A tryptophan flanked by alanine and tyrosine sits in an acidic loop of the target, an SH3b domain-containing protein from Rhodobacterales. This loop, nearby strands and the C-terminal tail form the site for a nanobody (VHH). All structures and effects described here come from computation, and none has been measured in the laboratory.

Target sequence: MLRHFLLASALAGVATLAGANDLDVPITENPYRDCEAAWYSIGQVQGLNPDGDGFLSVRSGPGSHFRKLDEVYNGDRLTIYEARGDWFGVVYRDDGSDFGCSTTPRPLPYRFKGWVHRNWVRVLDIG

Starting nanobody: QVQLQESGGGLVQAGGSLRLSCAASGRTYAINEMGWYRQAPGKERELVATILRIGVPKYADSVRGRFTIARDNAKNTVYLQMNSLNPEDTAVYYCNAVTRRRRTGGQTHYWGQGTQVTVSS

Folding the sequences together gives this model.
């Protein structure tokens, strides 16, 4: 009986990450008129120095002066929705959420989103 | 559907420059990639340069460093700046746009009518 309560307590700790999705510069989904069209790109993190910090910062806006929200690593796959200068607006982790199709512009509704510097992102040709 | 209109072709001396434009209309919000292909007489159509909606370019080796592709998403227009032209660049240049299906990744290509570029020695 006591072990069941300990497992439930561990799961409750994960719920505290909700604030990490607050962006100073939102990433906007472009309007869909055809929910079957794929207008985003796929990227992969690469070129990070394993002898250094080994991560790429995920930031709240498209610039190094914006708040750091999270980290991504070599090999991580990213869905790229927007570019502003040298920064990509991305979703960097799949949490299983499904927000469906939108026919009007909206801020990205996904939890794990932010801005990353494009120098460490290889854009993949998946078609 | 997507319609493409090219402009900017013509005759130019070797070493010269030319700028091509291609404006898209129709289902422009679905276009993932735009670019240019070319076909010289007796040859197969070949890639010149492409650019993704997010601004990432790709170039054929034969044009790298001489040609620059750019895209204006607000105008749904792609540009090809061609510098240091030589007679081997002579071809019909075709604008291309690619839409991709979300679930399958399947692609549909749309083509312009082509614009002639002729480089004299």
């Amino acid at each position: 009986m006591l072990r069941h309560f300990l497992l439930a307590s561990a799961l409750a700790g994960v719920a505290t990450l909700a604030g990490a999705n607050d962006l100073d510069v939102p990433i906007t989904e472009n309007p869909y008129r055809d929910c079957e069209a794929a207008w985003y790109s796929i990227g992969q993190v690469q070129g990070l120095n394993p002898d250094g910090d080994g991560f790429l910062s995920v930031r709240s806006g498209p610039g190094s002066h914006f708040r750091k929200l999270d980290e991504v690593y070599n090999g991580d796959r990213l869905t790229i929705y927007e570019a502003r200068g040298d920064w990509f607006g991305v979703v960097y982790r799949d949490d299983g959420s499904d927000f469906g199709c939108s026919t009007t512009p909206r801020p990205l509704p996904y939890r794990f989103k932010g801005w990353v510097h494009r120098n460490w992102v290889r854009v993949l040709d998946i078609g | 559907q997507v319609q493409l209109q090219e402009s900017g072709g013509g005759l130019v001396q070797a070493g010269g420059s030319l700028r091509l434009s291609c404006a898209a209309s129709g289902r422009t919000y679905a276009i993932n990639e735009m670019g240019w292909y070319r076909q010289a007489p007796g040859k197969e159509r070949e890639l010149v340069a492409t650019i993704l909606r997010i601004g990432v370019p790709k170039y054929a080796d034969s044009v790298r460093g001489r040609f620059t592709i750019a895209r204006d998403n607000a105008k749904n227009t792609v540009y090809l700046q061609m510098n240091s032209l030589n007679p081997e660049d002579t071809a019909v240049y075709y604008c291309n746009a690619v839409t991709r299906r979300r679930r399958t990744g399947g692609q549909t290509h749309y083509w312009g009518q082509g614009t002639q570029v002729t480089v004299s020695s």

Residues are numbered sequentially along each chain, without an antibody numbering scheme. Each variant is made from, and compared with, the best design so far, called the parent.

## Variant 1

A30R, L52N and R53F replace binder residues that only graze the target: Ala30 at target Ala37, Leu52 at Ser41 and Val123, and Arg53 at Asn30 and Trp39. The variant is predicted to bind far worse. It has no reliable pose, and the light original contacts do not explain the loss.

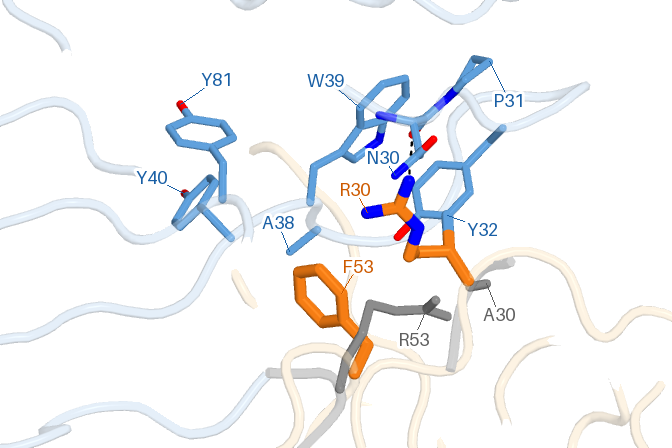
A30R and R53F near target Tyr32, Trp39 and Tyr40, with old side chains gray, new ones orange and target residues blue. These views use one predicted model apiece and draw its polar contacts as dashes; the description keeps to bonds found in a majority of the models.

## Variant 2

R53P is paired with V56F in the binder's CDR2, where Val56 rests against target Val123. Predicted binding is much worse, with no dependable placement. Proline may distort the loop, or phenylalanine may be too large for the valine's space.

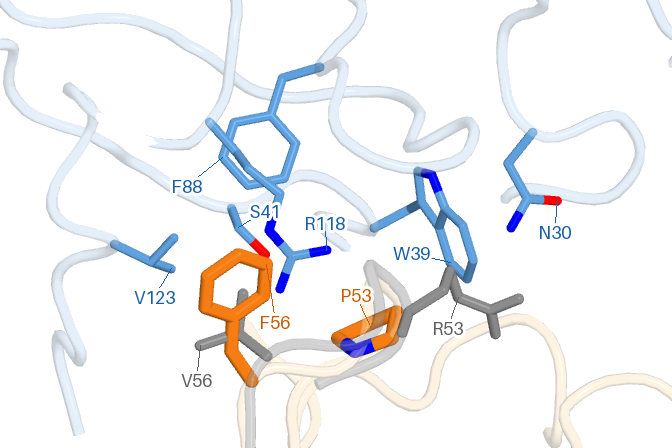
V56F and R53P with target Trp39, Phe88 and Val123.

## Variant 3

Y29M, I54R and R102Y alter all three binder CDRs. Tyr29 lies along target Tyr32, Arg33 and Asp34, Ile54 meets target Ile80 and Phe88, and Arg102 pairs its backbone with target Glu36. The combination is predicted to bind far worse and cannot be placed reliably. A charge at the hydrophobic contact of position 54 is one plausible cost.

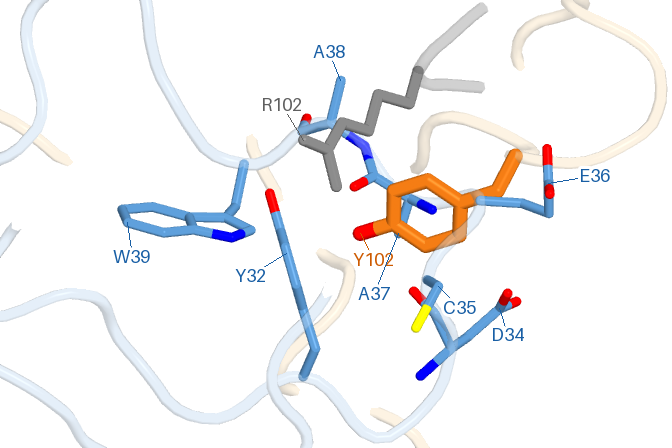
R102Y, overlaid on the parent's pose, beside target Glu36, Ala38 and Trp39.

## Variant 4

R53E reverses a binder charge, while G55N and G105Y replace glycines. Gly55 brushes target Arg118, and Gly105 has no lasting contact. Modelled binding is much worse, and the pose is uncertain. The acidic target may repel glutamate, or the loops may need glycine's flexibility.

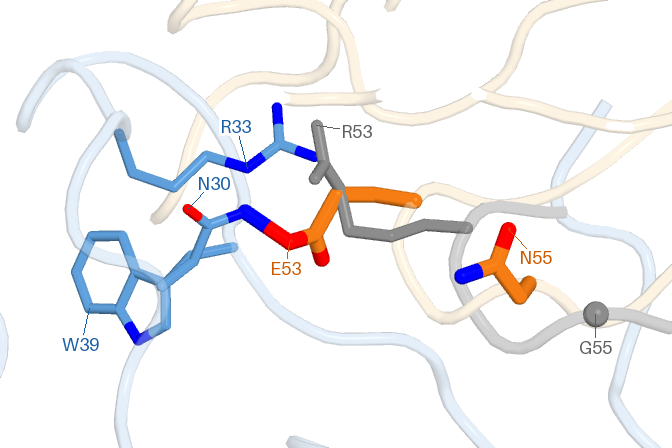
R53E and G55N with target Asn30, Arg33 and Trp39.

## Variant 5

L52Y and G55I enlarge two lightly engaged binder residues, and R101E replaces an arginine salt-bridged to target Glu36. This variant is predicted to bind far worse. Its contacts are unresolved, but facing Glu36 with another carboxylate probably turns attraction into repulsion.

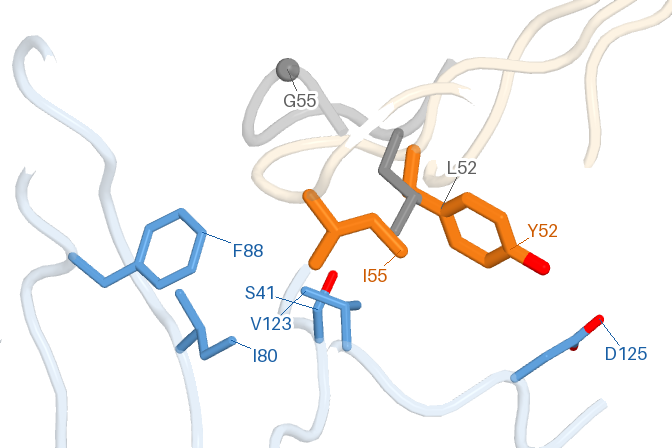
G55I and L52Y, overlaid on the parent's pose, near target Ser41, Phe88 and Val123.

## Variant 6

A30S, R53T and I54N introduce small polar side chains, the last where binder Ile54 contacts target Ile80 and Phe88. The prediction is for much worse binding, without a trustworthy pose. Asparagine is probably a poor partner for those nonpolar residues, though its effect is not isolated.

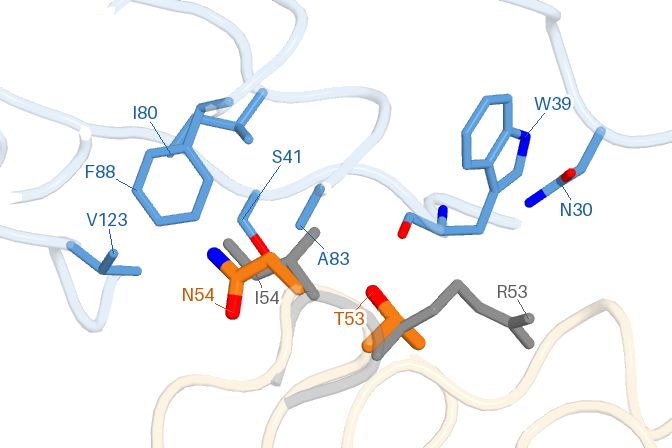
I54N and R53T, overlaid on the parent's pose, with target Trp39, Ile80 and Phe88.

## Variant 7

Y29D replaces the binder tyrosine beside target Asp34, and N32T changes a residue hydrogen-bonded to the backbone of target Tyr40. R100W replaces an arginine lying against target Ala38 and Ile126. Together they are predicted to bind far worse, and no clear arrangement emerges. Repulsion from Asp34 and the bulk of tryptophan are both possible causes.

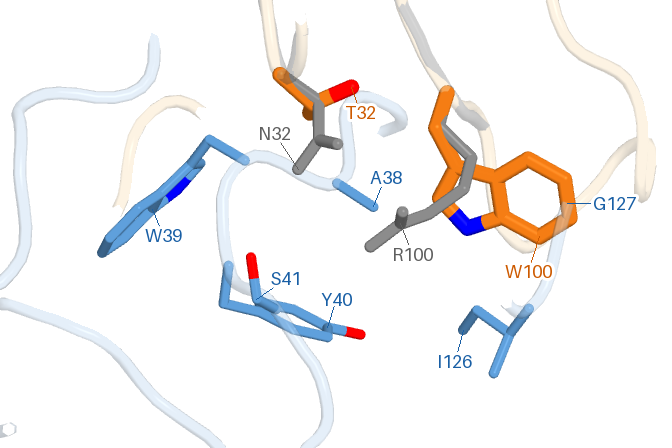
R100W and N32T, overlaid on the parent's pose, near target Ala38, Tyr40 and Ile126.

## Variant 8

T28K and E33S change binder residues with no persistent target contact, and V56I adds one carbon to the side chain touching target Val123. The variant is predicted to bind better and becomes the parent, carrying all three substitutions forward.

Binder Ile56 now reaches target Phe88 and Ile126 as well as Val123. Lys28 just reaches target Arg33, and Ser33 remains unengaged. The pose shifts, bringing binder Leu52 and Lys58 against target Ile126, while binder Asn32 trades its hydrogen bond to target Tyr40 for one to Asp125. Binder Ile54 leaves target Phe88, and the salt bridge to target Asp125 passes from binder Lys58 to Arg100. Isoleucine may fill the hydrophobic patch more fully, and the more positive net charge may suit the acidic site, but these contributions cannot be separated.

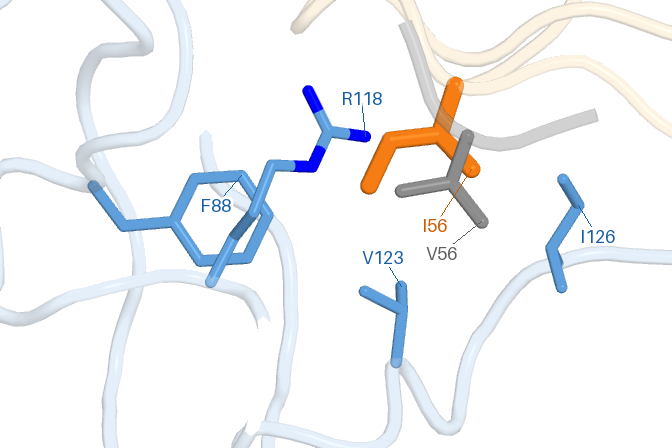
V56I with target Phe88, Val123 and Ile126.

## Variant 9

K28R, L52F and R100H act on the shifted interface. Binder Lys28 skims target Arg33, Leu52 sits against target Asp125 and Ile126, and Arg100 bonds to Asp125 and the backbone of target Ala38. Binding is predicted to be far worse, with no credible pose. Histidine, shorter and mostly neutral, is unlikely to preserve the salt bridge.

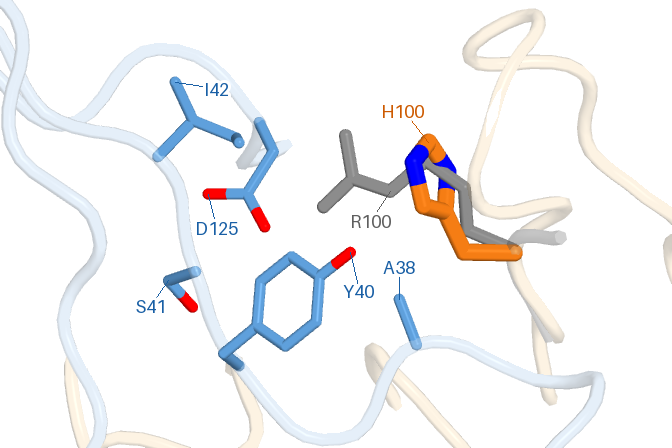
R100H, overlaid on the parent's pose, near target Ala38, Tyr40 and Asp125.

## Variant 10

A30K lengthens a binder residue now nestled against target Asp34, Ala37 and Trp39. I56V restores the smaller valine beside target Val123, and R100I removes the charge facing target Asp125. The variant is expected to bind much worse. Its placement is unclear, but a lost ion pair and thinner hydrophobic packing are likely costs.

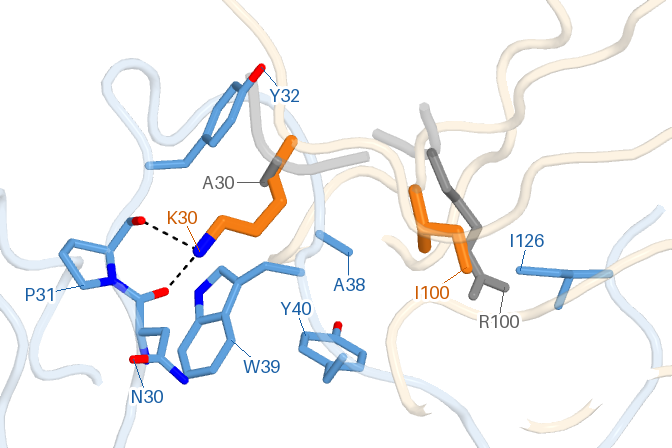
R100I and A30K with target Tyr32, Ala38, Trp39 and Ile126.

## Variant 11

A30K and I56V recur, this time with R100F replacing the partner of target Asp125. Predicted binding is again far worse, and the contacts cannot be assigned. In this background, an aromatic ring appears unable to stand in for arginine, although the two shared substitutions could also be responsible.

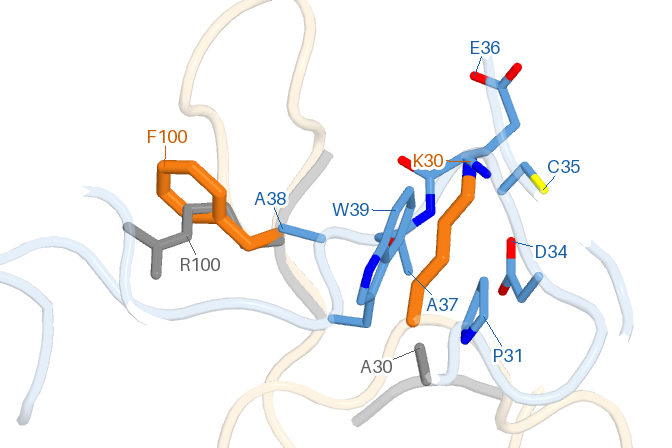
R100F and A30K, overlaid on the parent's pose, near target Asp34, Ala38 and Trp39.

## Variant 12

L52F enlarges the binder leucine against target Ile126, and R100N puts a neutral amide in place of the arginine at target Asp125. The pair is predicted to bind much worse and yields no reliable complex. Asparagine is polar, but probably lacks the reach and charge that this position uses.

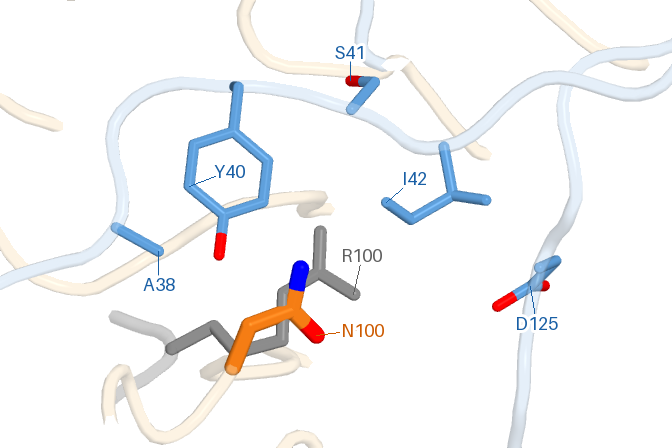
R100N with target Ala38, Tyr40 and Asp125.

## Variant 13

L52P and K58Y replace two binder residues that both lean on target Ile126. Computed binding is far worse, with the pose left uncertain. Proline may disturb the backbone entering CDR2, and a rigid tyrosine may fit the target's tail less well than lysine.

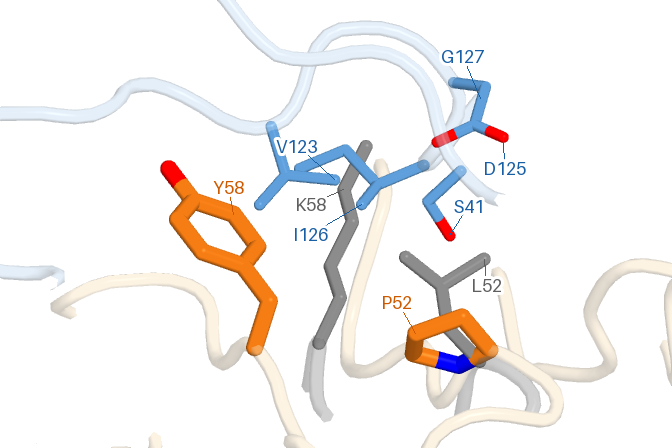
L52P and K58Y near target Val123, Asp125 and Ile126.

## Variant 14

L52R, I54R and R102D each change a binder charge. Leu52 contacts target Asp125 and Ile126, Ile54 contacts target Ser41 and Ile80, and Arg102 hydrogen-bonds to the target backbone at Cys35 and Glu36. The variant is predicted to bind far worse. No firm pose is available, but aspartate near Glu36 and arginine against Ile80 both seem poorly matched.

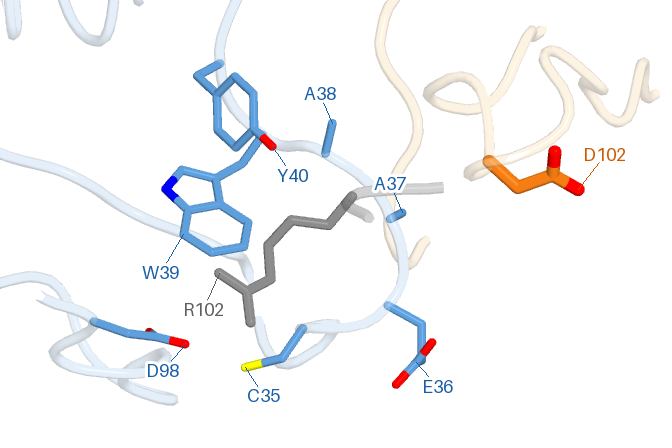
R102D, overlaid on the parent's pose, with target Cys35, Glu36 and Asp98.

## Variant 15

I54W enlarges the binder residue at target Ile80, and R102N shortens an arginine that also lies along target Trp39 and Tyr40. Much worse binding is predicted, and the new contacts are unknown. Tryptophan may crowd the target's strand, while asparagine may surrender the packing of a long side chain.

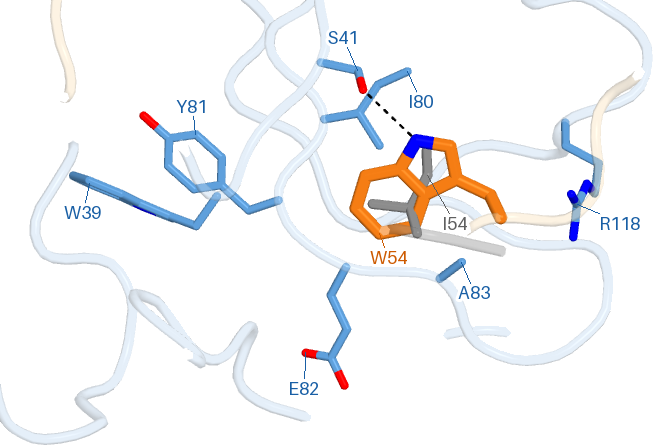
I54W near target Trp39, Ser41 and Ile80.

## Variant 16

A30R replaces the binder alanine against target Asp34, Ala37 and Trp39, and I31F changes a neighbor with no stable target contact. This variant is predicted to bind better, and both substitutions pass into the parent.

Binder Arg30 lies against target Tyr32 and makes a backbone hydrogen bond to target Asp34, while binder Arg53 loses its contact with Tyr32. Phe31 does not steadily engage the target. Arginine's length and charge plausibly suit this aromatic, acidic loop, although Phe31 could contribute by shaping CDR1.

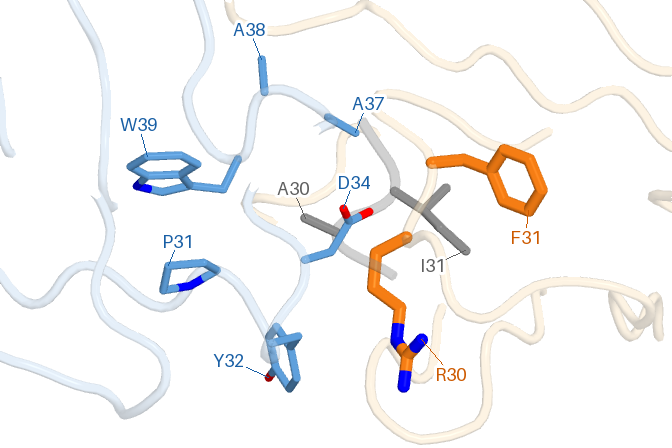
A30R and I31F with target Tyr32, Asp34 and Trp39.

## Variant 17

L52N, R53F and T104G are made together. Binder Leu52 touches target Asp125 and Ile126, Arg53 rests on target Trp39 and bonds to the target backbone at Pro31 and Ala38, and Thr104 has no regular partner. The variant is predicted to bind better, and all three substitutions are kept.

In a shifted pose, binder Asn52 hydrogen-bonds to target Ser41, and Phe53 settles among target Tyr32, Trp39 and Tyr40. Gly104 stays unengaged. Binder Arg27 gains a salt bridge to target Asp34, and binder Tyr29 and Arg30 gain contacts with target Arg33 and Trp39, respectively. Binder Asn32 loses its hydrogen bond to target Asp125, and binder Ile54 and Asn73 stop packing against target Ser41 and Tyr32.

Aromatic packing and the new polar bonds may outweigh these losses. A30R, L52N and R53F together were predicted to bind far worse in variant 1, so their value appears to depend on the other substitutions now present.

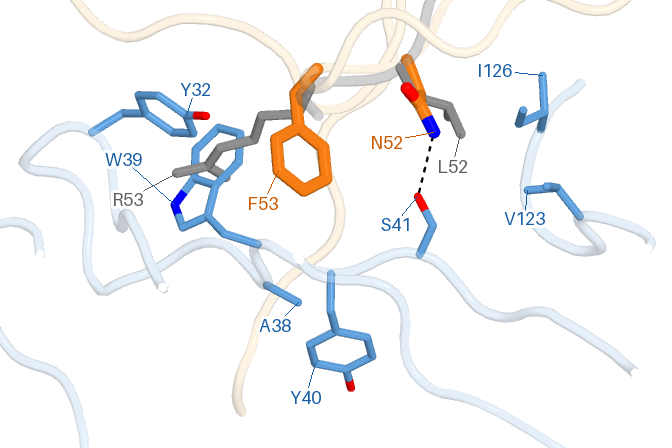
R53F and L52N with target Tyr32, Trp39, Tyr40 and Ser41.

## The resulting design

Variant 17 is the best design overall, carrying T28K, A30R, I31F, E33S, L52N, R53F, V56I and T104G. It is predicted to bind far better than the starting nanobody, with moderate confidence in the modelled interface.

Final sequence: QVQLQESGGGLVQAGGSLRLSCAASGRKYRFNSMGWYRQAPGKERELVATINFIGIPKYADSVRGRFTIARDNAKNTVYLQMNSLNPEDTAVYYCNAVTRRRRGGGQTHYWGQGTQVTVSS

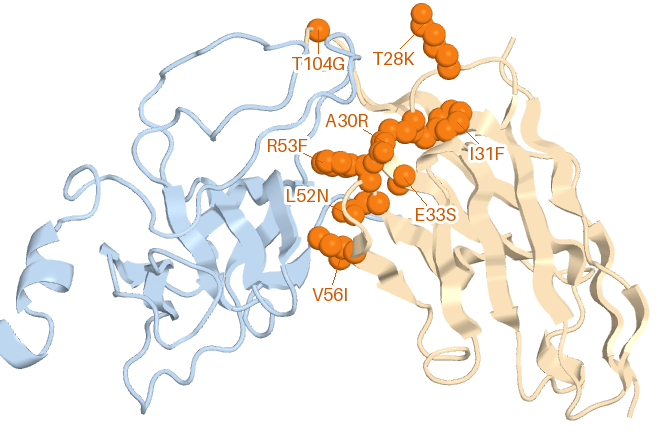
The final complex, with the target pale blue, the binder pale orange and side chains that differ from the start as orange spheres.

## What the target favors

The predictions favor arginines opposite the target's acidic residues: binder Arg27, Arg100 and Arg101 pair with target Asp34, Asp125 and Glu36, respectively. Binder Arg100 and Arg102 also hold CDR3 to the target backbone at Ala38 and Glu36.

Two patches favor close packing. Target Tyr32, Trp39 and Tyr40 accept phenylalanine at binder position 53, with a long arginine at 30 alongside, and target Phe88, Val123 and Ile126 accept a branched aliphatic residue at 56. A small amide at binder position 52 suits target Ser41. The choices at 30, 52 and 53 are favored only in the later backgrounds.

The predictions argue against adding acidic side chains opposite the acidic loop, replacing binder Arg100, Arg101, Arg102 or Ile54, placing proline in CDR2, or putting an aromatic ring at binder position 52. Each was tried only alongside other substitutions, so these cautions are inferences from combinations.